Shaping a minibinder for an EfeO-type cupredoxin-like protein

How does a helix settle onto a surface where negative charges lie beside exposed nonpolar side chains? Glutamates need water or a polar partner, while valines and leucines favor being covered. This site on an EfeO-type cupredoxin-like domain-containing protein from Pseudomonadota presents both to a 93-residue minibinder. All structures and outcomes here are computed, and none is measured in a laboratory.

Target sequence: MFKTLAPCVMLVLLAACGKQGAAPAAVATAPAIPVVNVGVNDEACEPMQLTVKRGKTQFLIKNNSARAVEWEILKGVYVVEERENIAPGFSQKLTAKLEPGKYEMTCGLLSNPHGVLIVE

Starting binder sequence: SELESLLQEAEQLQQNVQEQAAENRRGEAAQAAAAGGPSPAQAARNRRLRRMMRQRRRFIQFFETKEREMLASGSGSPEELAEMRRILRLLRQ

Co-folded model of the target and the binder:
Amino acid sequence: MFKTLAPCVMLVLLAACGKQGAAPAAVATAPAIPVVNVGVNDEACEPMQLTVKRGKTQFLIKNNSARAVEWEILKGVYVVEERENIAPGFSQKLTAKLEPGKYEMTCGLLSNPHGVLIVE
Amino acid sequence: SELESLLQEAEQLQQNVQEQAAENRRGEAAQAAAAGGPSPAQAARNRRLRRMMRQRRRFIQFFETKEREMLASGSGSPEELAEMRRILRLLRQ
Repeated sequence: MFKTLAPCVMLVLLAACGKQGAAPAAVATAPAIPVVNVGVNDEACEPMQLTVKRGKTQFLIKNNSARAVEWEILKGVYVVEERENIAPGFSQKLTAKLEPGKYEMTCGLLSNPHGVLIVE
Repeated sequence: SELESLLQEAEQLQQNVQEQAAENRRGEAAQAAAAGGPSPAQAARNRRLRRMMRQRRRFIQFFETKEREMLASGSGSPEELAEMRRILRLLRQ
């Protein structure tokens, strides 16, 4: 522990690792786009509130209802992004680039309560 | 004001919906003559029209809610209410 610890990271390194290839700074260039799961059932989103960070997020929208549904990101009166005609049991992907703020989500049908999407 | 800007934007949207719908009707007539499903271009125009009509629906809901709030609170000028009602009638066409 004592001595093995000291040399290790300075370098290691760890493992062959001390090589620049083993711990590539390239990892610092661009993080992967975060992925968020959203369910839509007969009456609501699952969950009814999401919090994501500003920038790009990929939403995986699963239709857990028995009818074709839609899912929309709303800002006030505006439809920011949407997917429609998501068949029962299927999922669709939606990548959205969002600025900080409070948004709403359409959860399947217009008559259903809107979900909340917080972007920080 | 934000309301004035939204009313102007909604009016422009309705014009765009009417123009796109007319273009889509012309394409549908040509498609029927050719027998077959919609071409990729026609499908893209149909999706575009649906998105615009969805945005129009949101404007209608927003202005209907705003009208109810203004009447209940007594806020808003008669001129604002009259213009909002004119735009609502336009959007519902």

The binder begins with most of its interface on helix 2. Its R50, R51, R54 and R57 form salt bridges with an acidic patch made of target E70, E72, E82 and E84. Binder Q55, R58, F59 and F62 gather around target V77, while L6 and E9 on helix 1 meet target Y78. Each step makes one mutation in the parent, meaning the best design so far, and is ranked against it.

What does R58->L do in helix 2? The variant ranks lower, so the parent stays. Binder R58 lies against target L74 and V77, but with leucine the complex cannot be placed reliably. Leucine suits nonpolar neighbors in principle, so arginine's reach or charge may be what is missing.

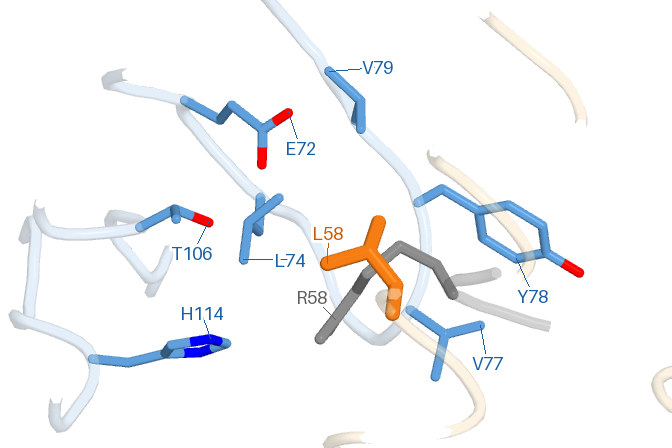
Binder R58->L is shown with the old side chain in gray, the new one in orange, and target residues including L74 and V77 in blue. These views use one predicted model apiece and draw its polar contacts as dashes; the text counts only contacts that most of the models share.

How does an aromatic ring fare at the same position, with R58->F? It ranks far lower and is set aside. Phenylalanine could offer target L74 and V77 a broad surface, yet no dependable binding arrangement emerges. A rigid, neutral ring appears to be a poor substitute for a flexible, charged chain.

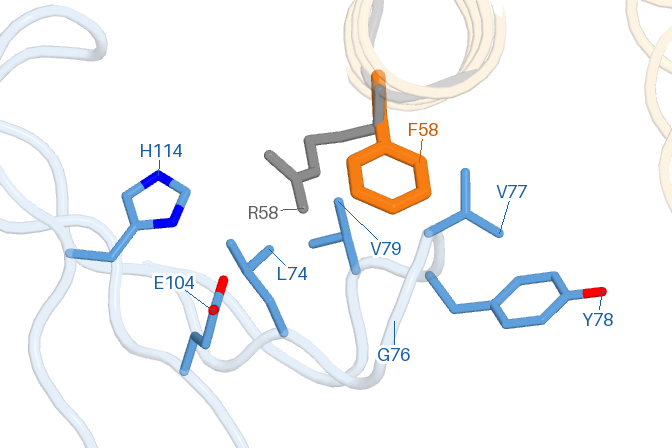
The R58->F variant is laid onto the parent's pose, near target L74, V77 and V79.

What follows from Q55->E, also in helix 2? The mutation is predicted to be severely damaging. Binder Q55 hydrogen-bonds to the backbone of target V77 and V79 and rests against Y78, whereas the variant's placement is uncertain. Glutamate has nearly the same shape, but it cannot donate a hydrogen bond and brings negative charge toward an acidic surface. Either could explain the loss.

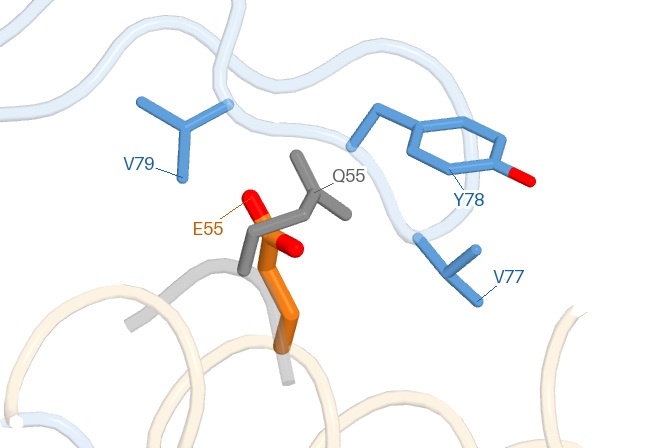
Binder Q55->E is shown beside target V77, Y78 and V79.

How does the helix 2 mutation F62->K compare? It ranks far below the parent. The binder's phenylalanine covers target V77, and with lysine there is no trustworthy pose to inspect. Positive charge may suit the target as a whole, but this spot probably calls for a ring that can shield nonpolar surface.

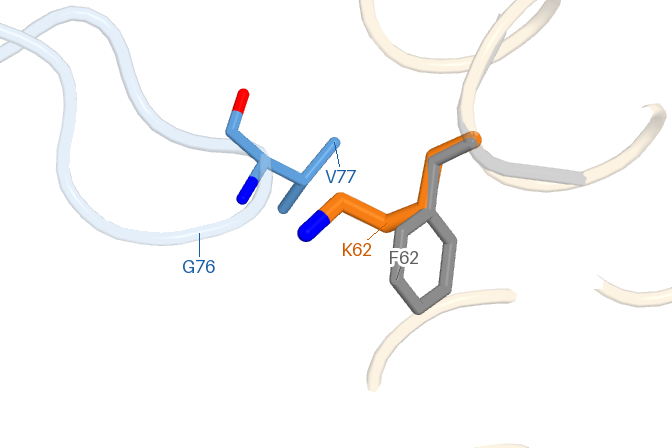
The F62->K variant is overlaid on the parent's pose, with target G76 and V77.

What happens one turn earlier with F59->L? This is predicted to be highly damaging, and the parent is retained. Binder F59 also leans on target V77, and the leucine variant finds no well-defined placement. Since both side chains are hydrophobic, the ring's size or flat shape seems to matter.

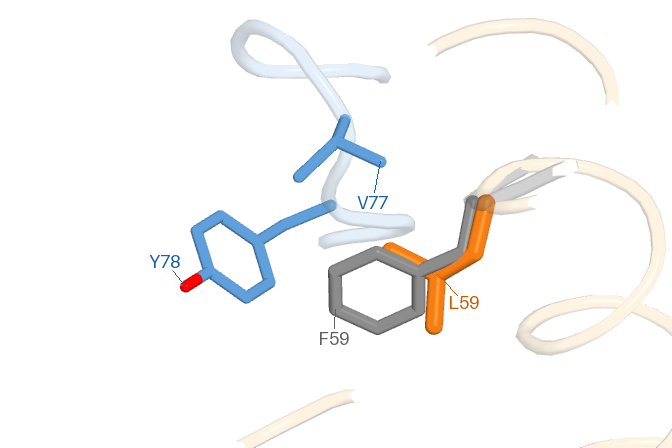
Binder F59->L appears with target V77 and Y78.

Where does Q55->I leave the design? It ranks far lower, with the binder's position unresolved. Isoleucine has no polar group to reproduce glutamine's hydrogen bonds to the backbone of target V77 and V79. Taken with the glutamate result, this suggests that the amide itself is useful, since neither replacement can donate a side-chain hydrogen bond.

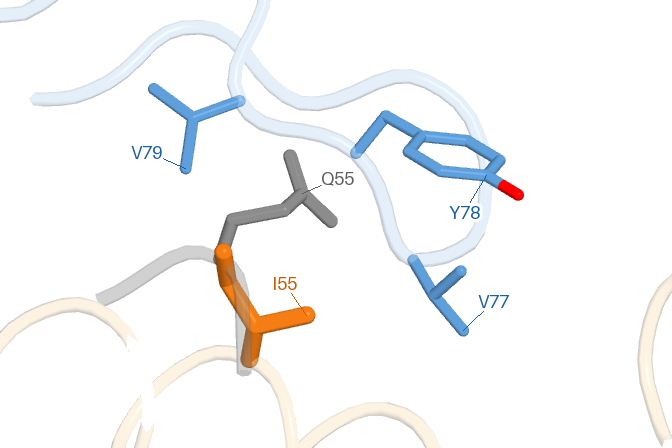
Binder Q55->I is drawn next to target V77, Y78 and V79.

What comes of R50->L, earlier along helix 2? The mutation is predicted to be advantageous, and the variant becomes the parent. Arginine's salt bridge with target E84 disappears, and leucine makes no lasting contact with the target. Elsewhere, binder F62 gains contact with target G76, while binder Q55 loses its packing against target Y78 and its bond to the V79 backbone. Leucine may favor the helix or relieve crowding among positive charges, but the contacts alone do not explain the gain.

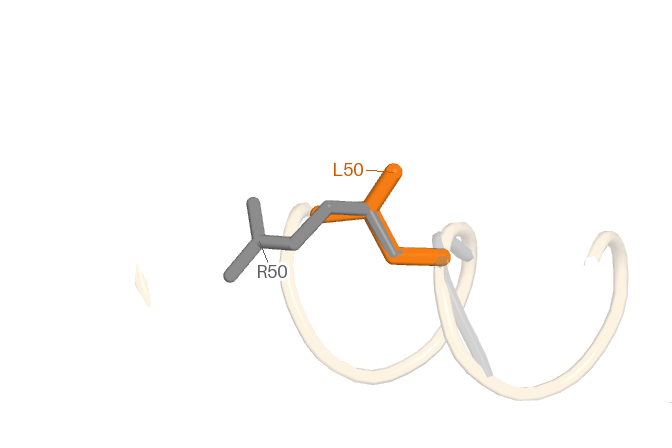
Binder R50->L is shown with the old binder laid onto the new pose and no target residue close enough to draw.

What is the effect of Q61->H in helix 2? It ranks higher and is carried forward alongside L50. In the parent, binder Q61 rests against target H114. Histidine keeps that contact and adds hydrogen bonds to target E104 and H114. Its ring can both donate and accept hydrogen bonds, which plausibly suits this polar part of the site.

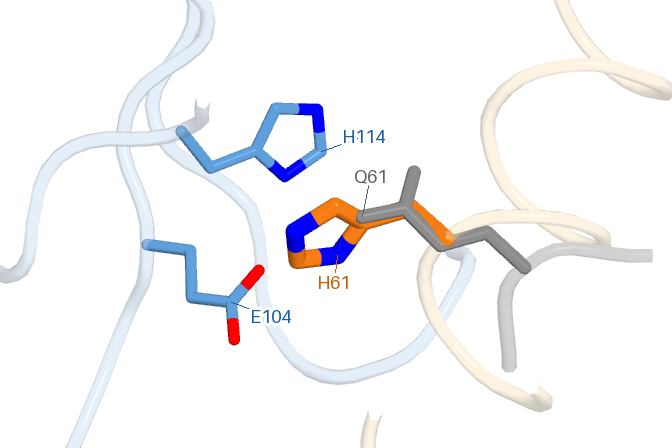
Binder Q61->H is shown with target E104 and H114.

How does the design respond to R57->Q, a turn away? This is predicted to be advantageous, so the parent now carries L50, Q57 and H61. Going into this step, binder R57 touches target L110 but no longer has its initial salt bridge with target E70. Glutamine preserves the L110 contact, while binder H61 loses its bond to target E104. Shedding an unpaired charge may help, though no new contact accounts for the improvement.

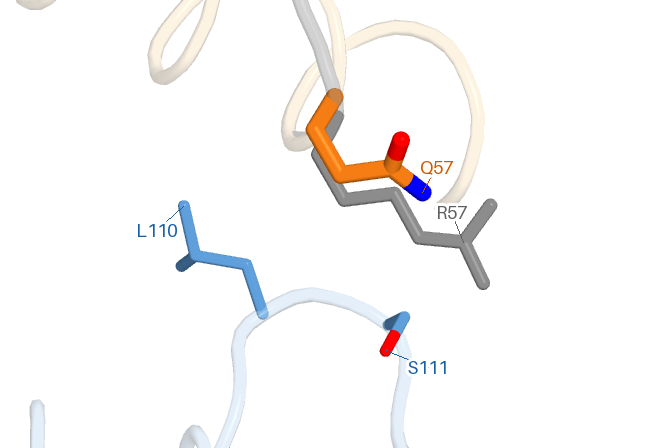
Binder R57->Q appears beside target L110 and S111.

What does E9->Q do over on helix 1? It is predicted to be tolerated, ranking about the same, and the parent stays. The hydrogen bond from binder E9 to target Y78 gives way to a glancing contact. That bond therefore seems to contribute little.

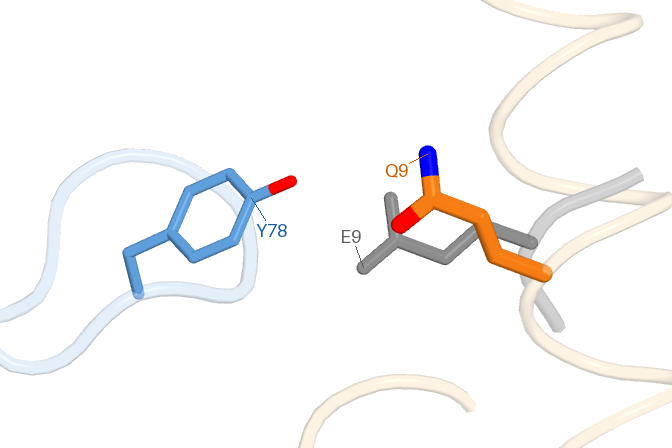
Binder E9->Q is drawn with target Y78.

What about reversing a charge farther along helix 2, with E69->R? The ranking is essentially unchanged, and the mutation is not kept. Binder E69 only grazes target K102, while arginine puts a like charge near that lysine. Repulsion might be expected, but flexible side chains at the rim of an interface can probably stay well hydrated.

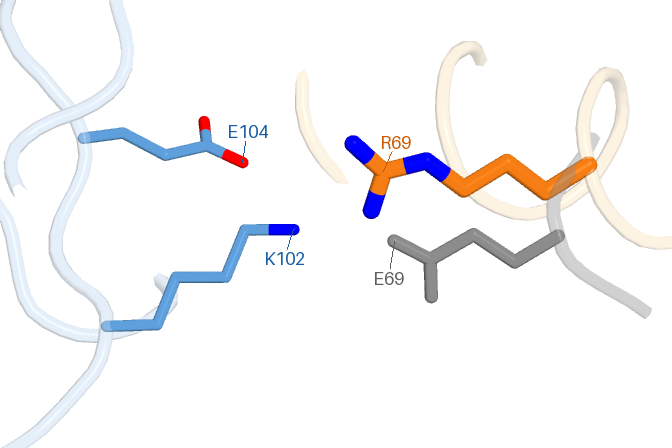
Binder E69->R is shown near target K102 and E104.

How does F59->V fare? It ranks far lower than the parent. The binder's ring sits against target V77, and the valine variant yields no reliable complex. Valine is smaller and less suited to a helix, but leucine favors helices and also does badly here. Loss of the ring's packing surface is the likelier common cause.

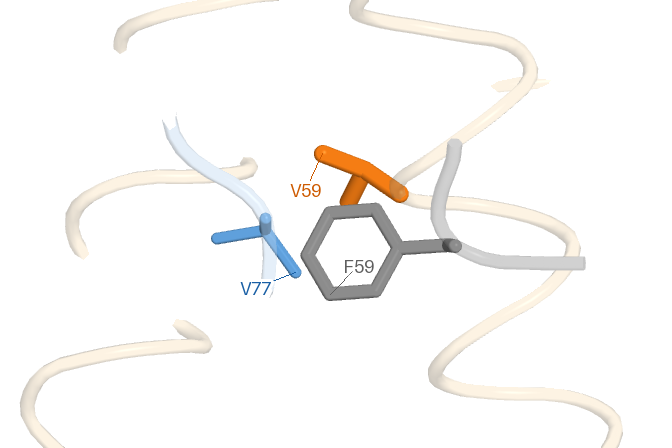
Binder F59->V appears next to target V77.

What happens with R54->F in helix 2? The mutation is predicted to be severely damaging. Binder R54 forms salt bridges with target E70, E72 and E84 and touches L110. Phenylalanine lies against target E70 and L110, and binder R58 gains contact with target L74, but the salt bridges from position 54 are gone. Nonpolar packing apparently cannot replace a positive charge among clustered carboxylates.

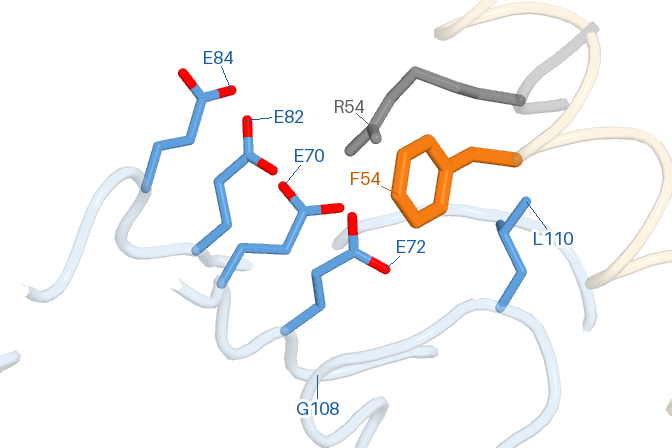
Binder R54->F is shown among target residues including E70, E72, E84 and L110.

Where does R58->W rank? It falls far below the parent and is dropped. By this step, binder R58 forms a salt bridge with target E72 and lies along V79, while the tryptophan variant cannot be positioned with any certainty. Leucine, phenylalanine and tryptophan all lose to arginine, suggesting that hydrophobic bulk does not substitute for a long chain with a charged tip.

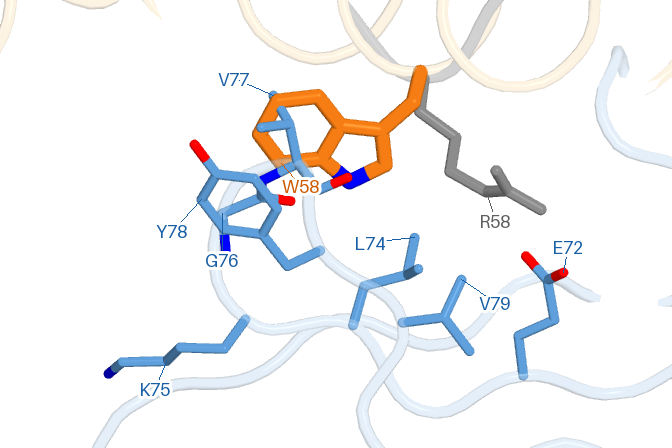
The R58->W variant is laid onto the parent's pose, with target residues including E72, L74 and V79.

What does adding a hydroxyl through F62->Y do? It is predicted to be tolerated, with no clear gain, so phenylalanine stays. Tyrosine covers target G76 and V77 just as the parent's ring does. Set beside the lysine result, this points to the aromatic face as the useful feature.

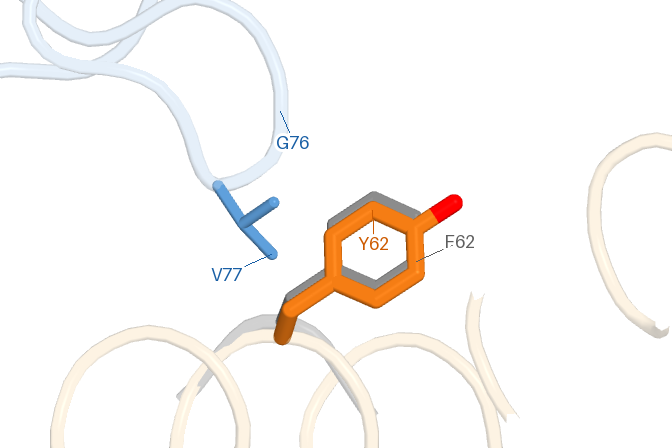
Binder F62->Y is drawn beside target G76 and V77.

How does the shorter acid in E69->D compare? It ranks about level with the parent and is not adopted. Glutamate's faint contact with target K102 is lost, and aspartate finds no regular partner. With both shortening and charge reversal tolerated, binder position 69 appears to have little role in the interface.

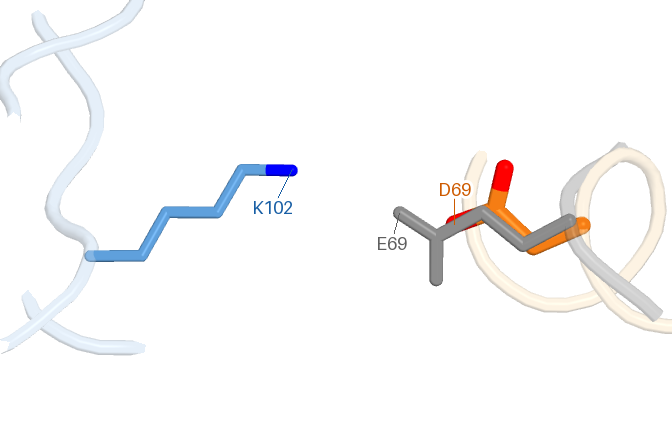
Binder E69->D is shown with target K102.

What follows from H61->E? It is predicted to be highly damaging, and histidine is retained. In the current parent, binder H61 hydrogen-bonds to the backbone of target L110 and rests against H114. Glutamate merely brushes target L110 and S111. It lacks the hydrogen-bond donor that both histidine and glutamine offer, and its charge may be unwelcome on this acidic target.

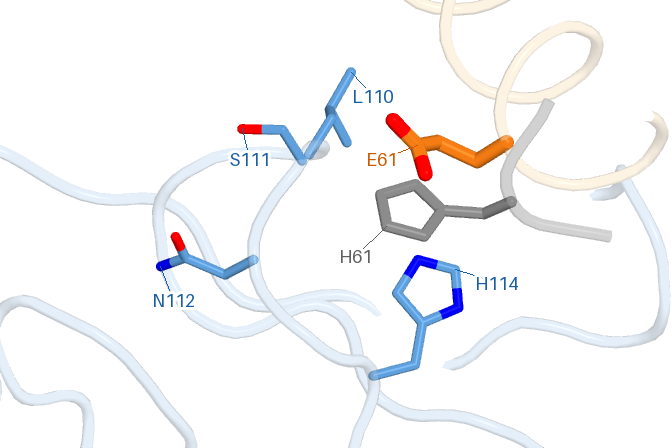
Binder H61->E appears with target L110, S111, N112 and H114.

The best design of the series carries R50->L, R57->Q and Q61->H. It ranks far higher than the start, and its interface is predicted with confidence.

Final binder sequence: SELESLLQEAEQLQQNVQEQAAENRRGEAAQAAAAGGPSPAQAARNRRLLRMMRQRQRFIHFFETKEREMLASGSGSPEELAEMRRILRLLRQ

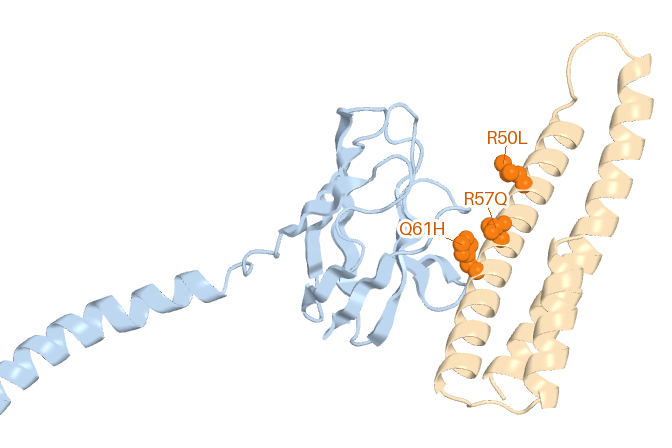
The whole final complex shows the target in pale blue and the binder in pale orange, with side chains that differ from the start as orange spheres.

For this target, the predictions favor a helix that places positive charge precisely. Binder R54 pairs with target E70, E72 and E84, and binder R58 reaches target E72 while lying along V79. Arginine is not preferred everywhere, since leucine ranks higher at binder position 50 and glutamine at 57. Around target G76 and V77, the predictions favor aromatic rings, with phenylalanine at binder position 59 and phenylalanine or tyrosine at 62. They also favor side chains that hydrogen-bond to the target's backbone, namely binder Q55 at target V77 and binder H61 at target L110, where the histidine also meets target H114.

Binder positions 9 and 69 accept the changes tried. The changes predicted to be worth avoiding in the binder are hydrophobic replacements at 54, 55 or 58, glutamate at 55 or 61, and loss of the ring at 59 or 62.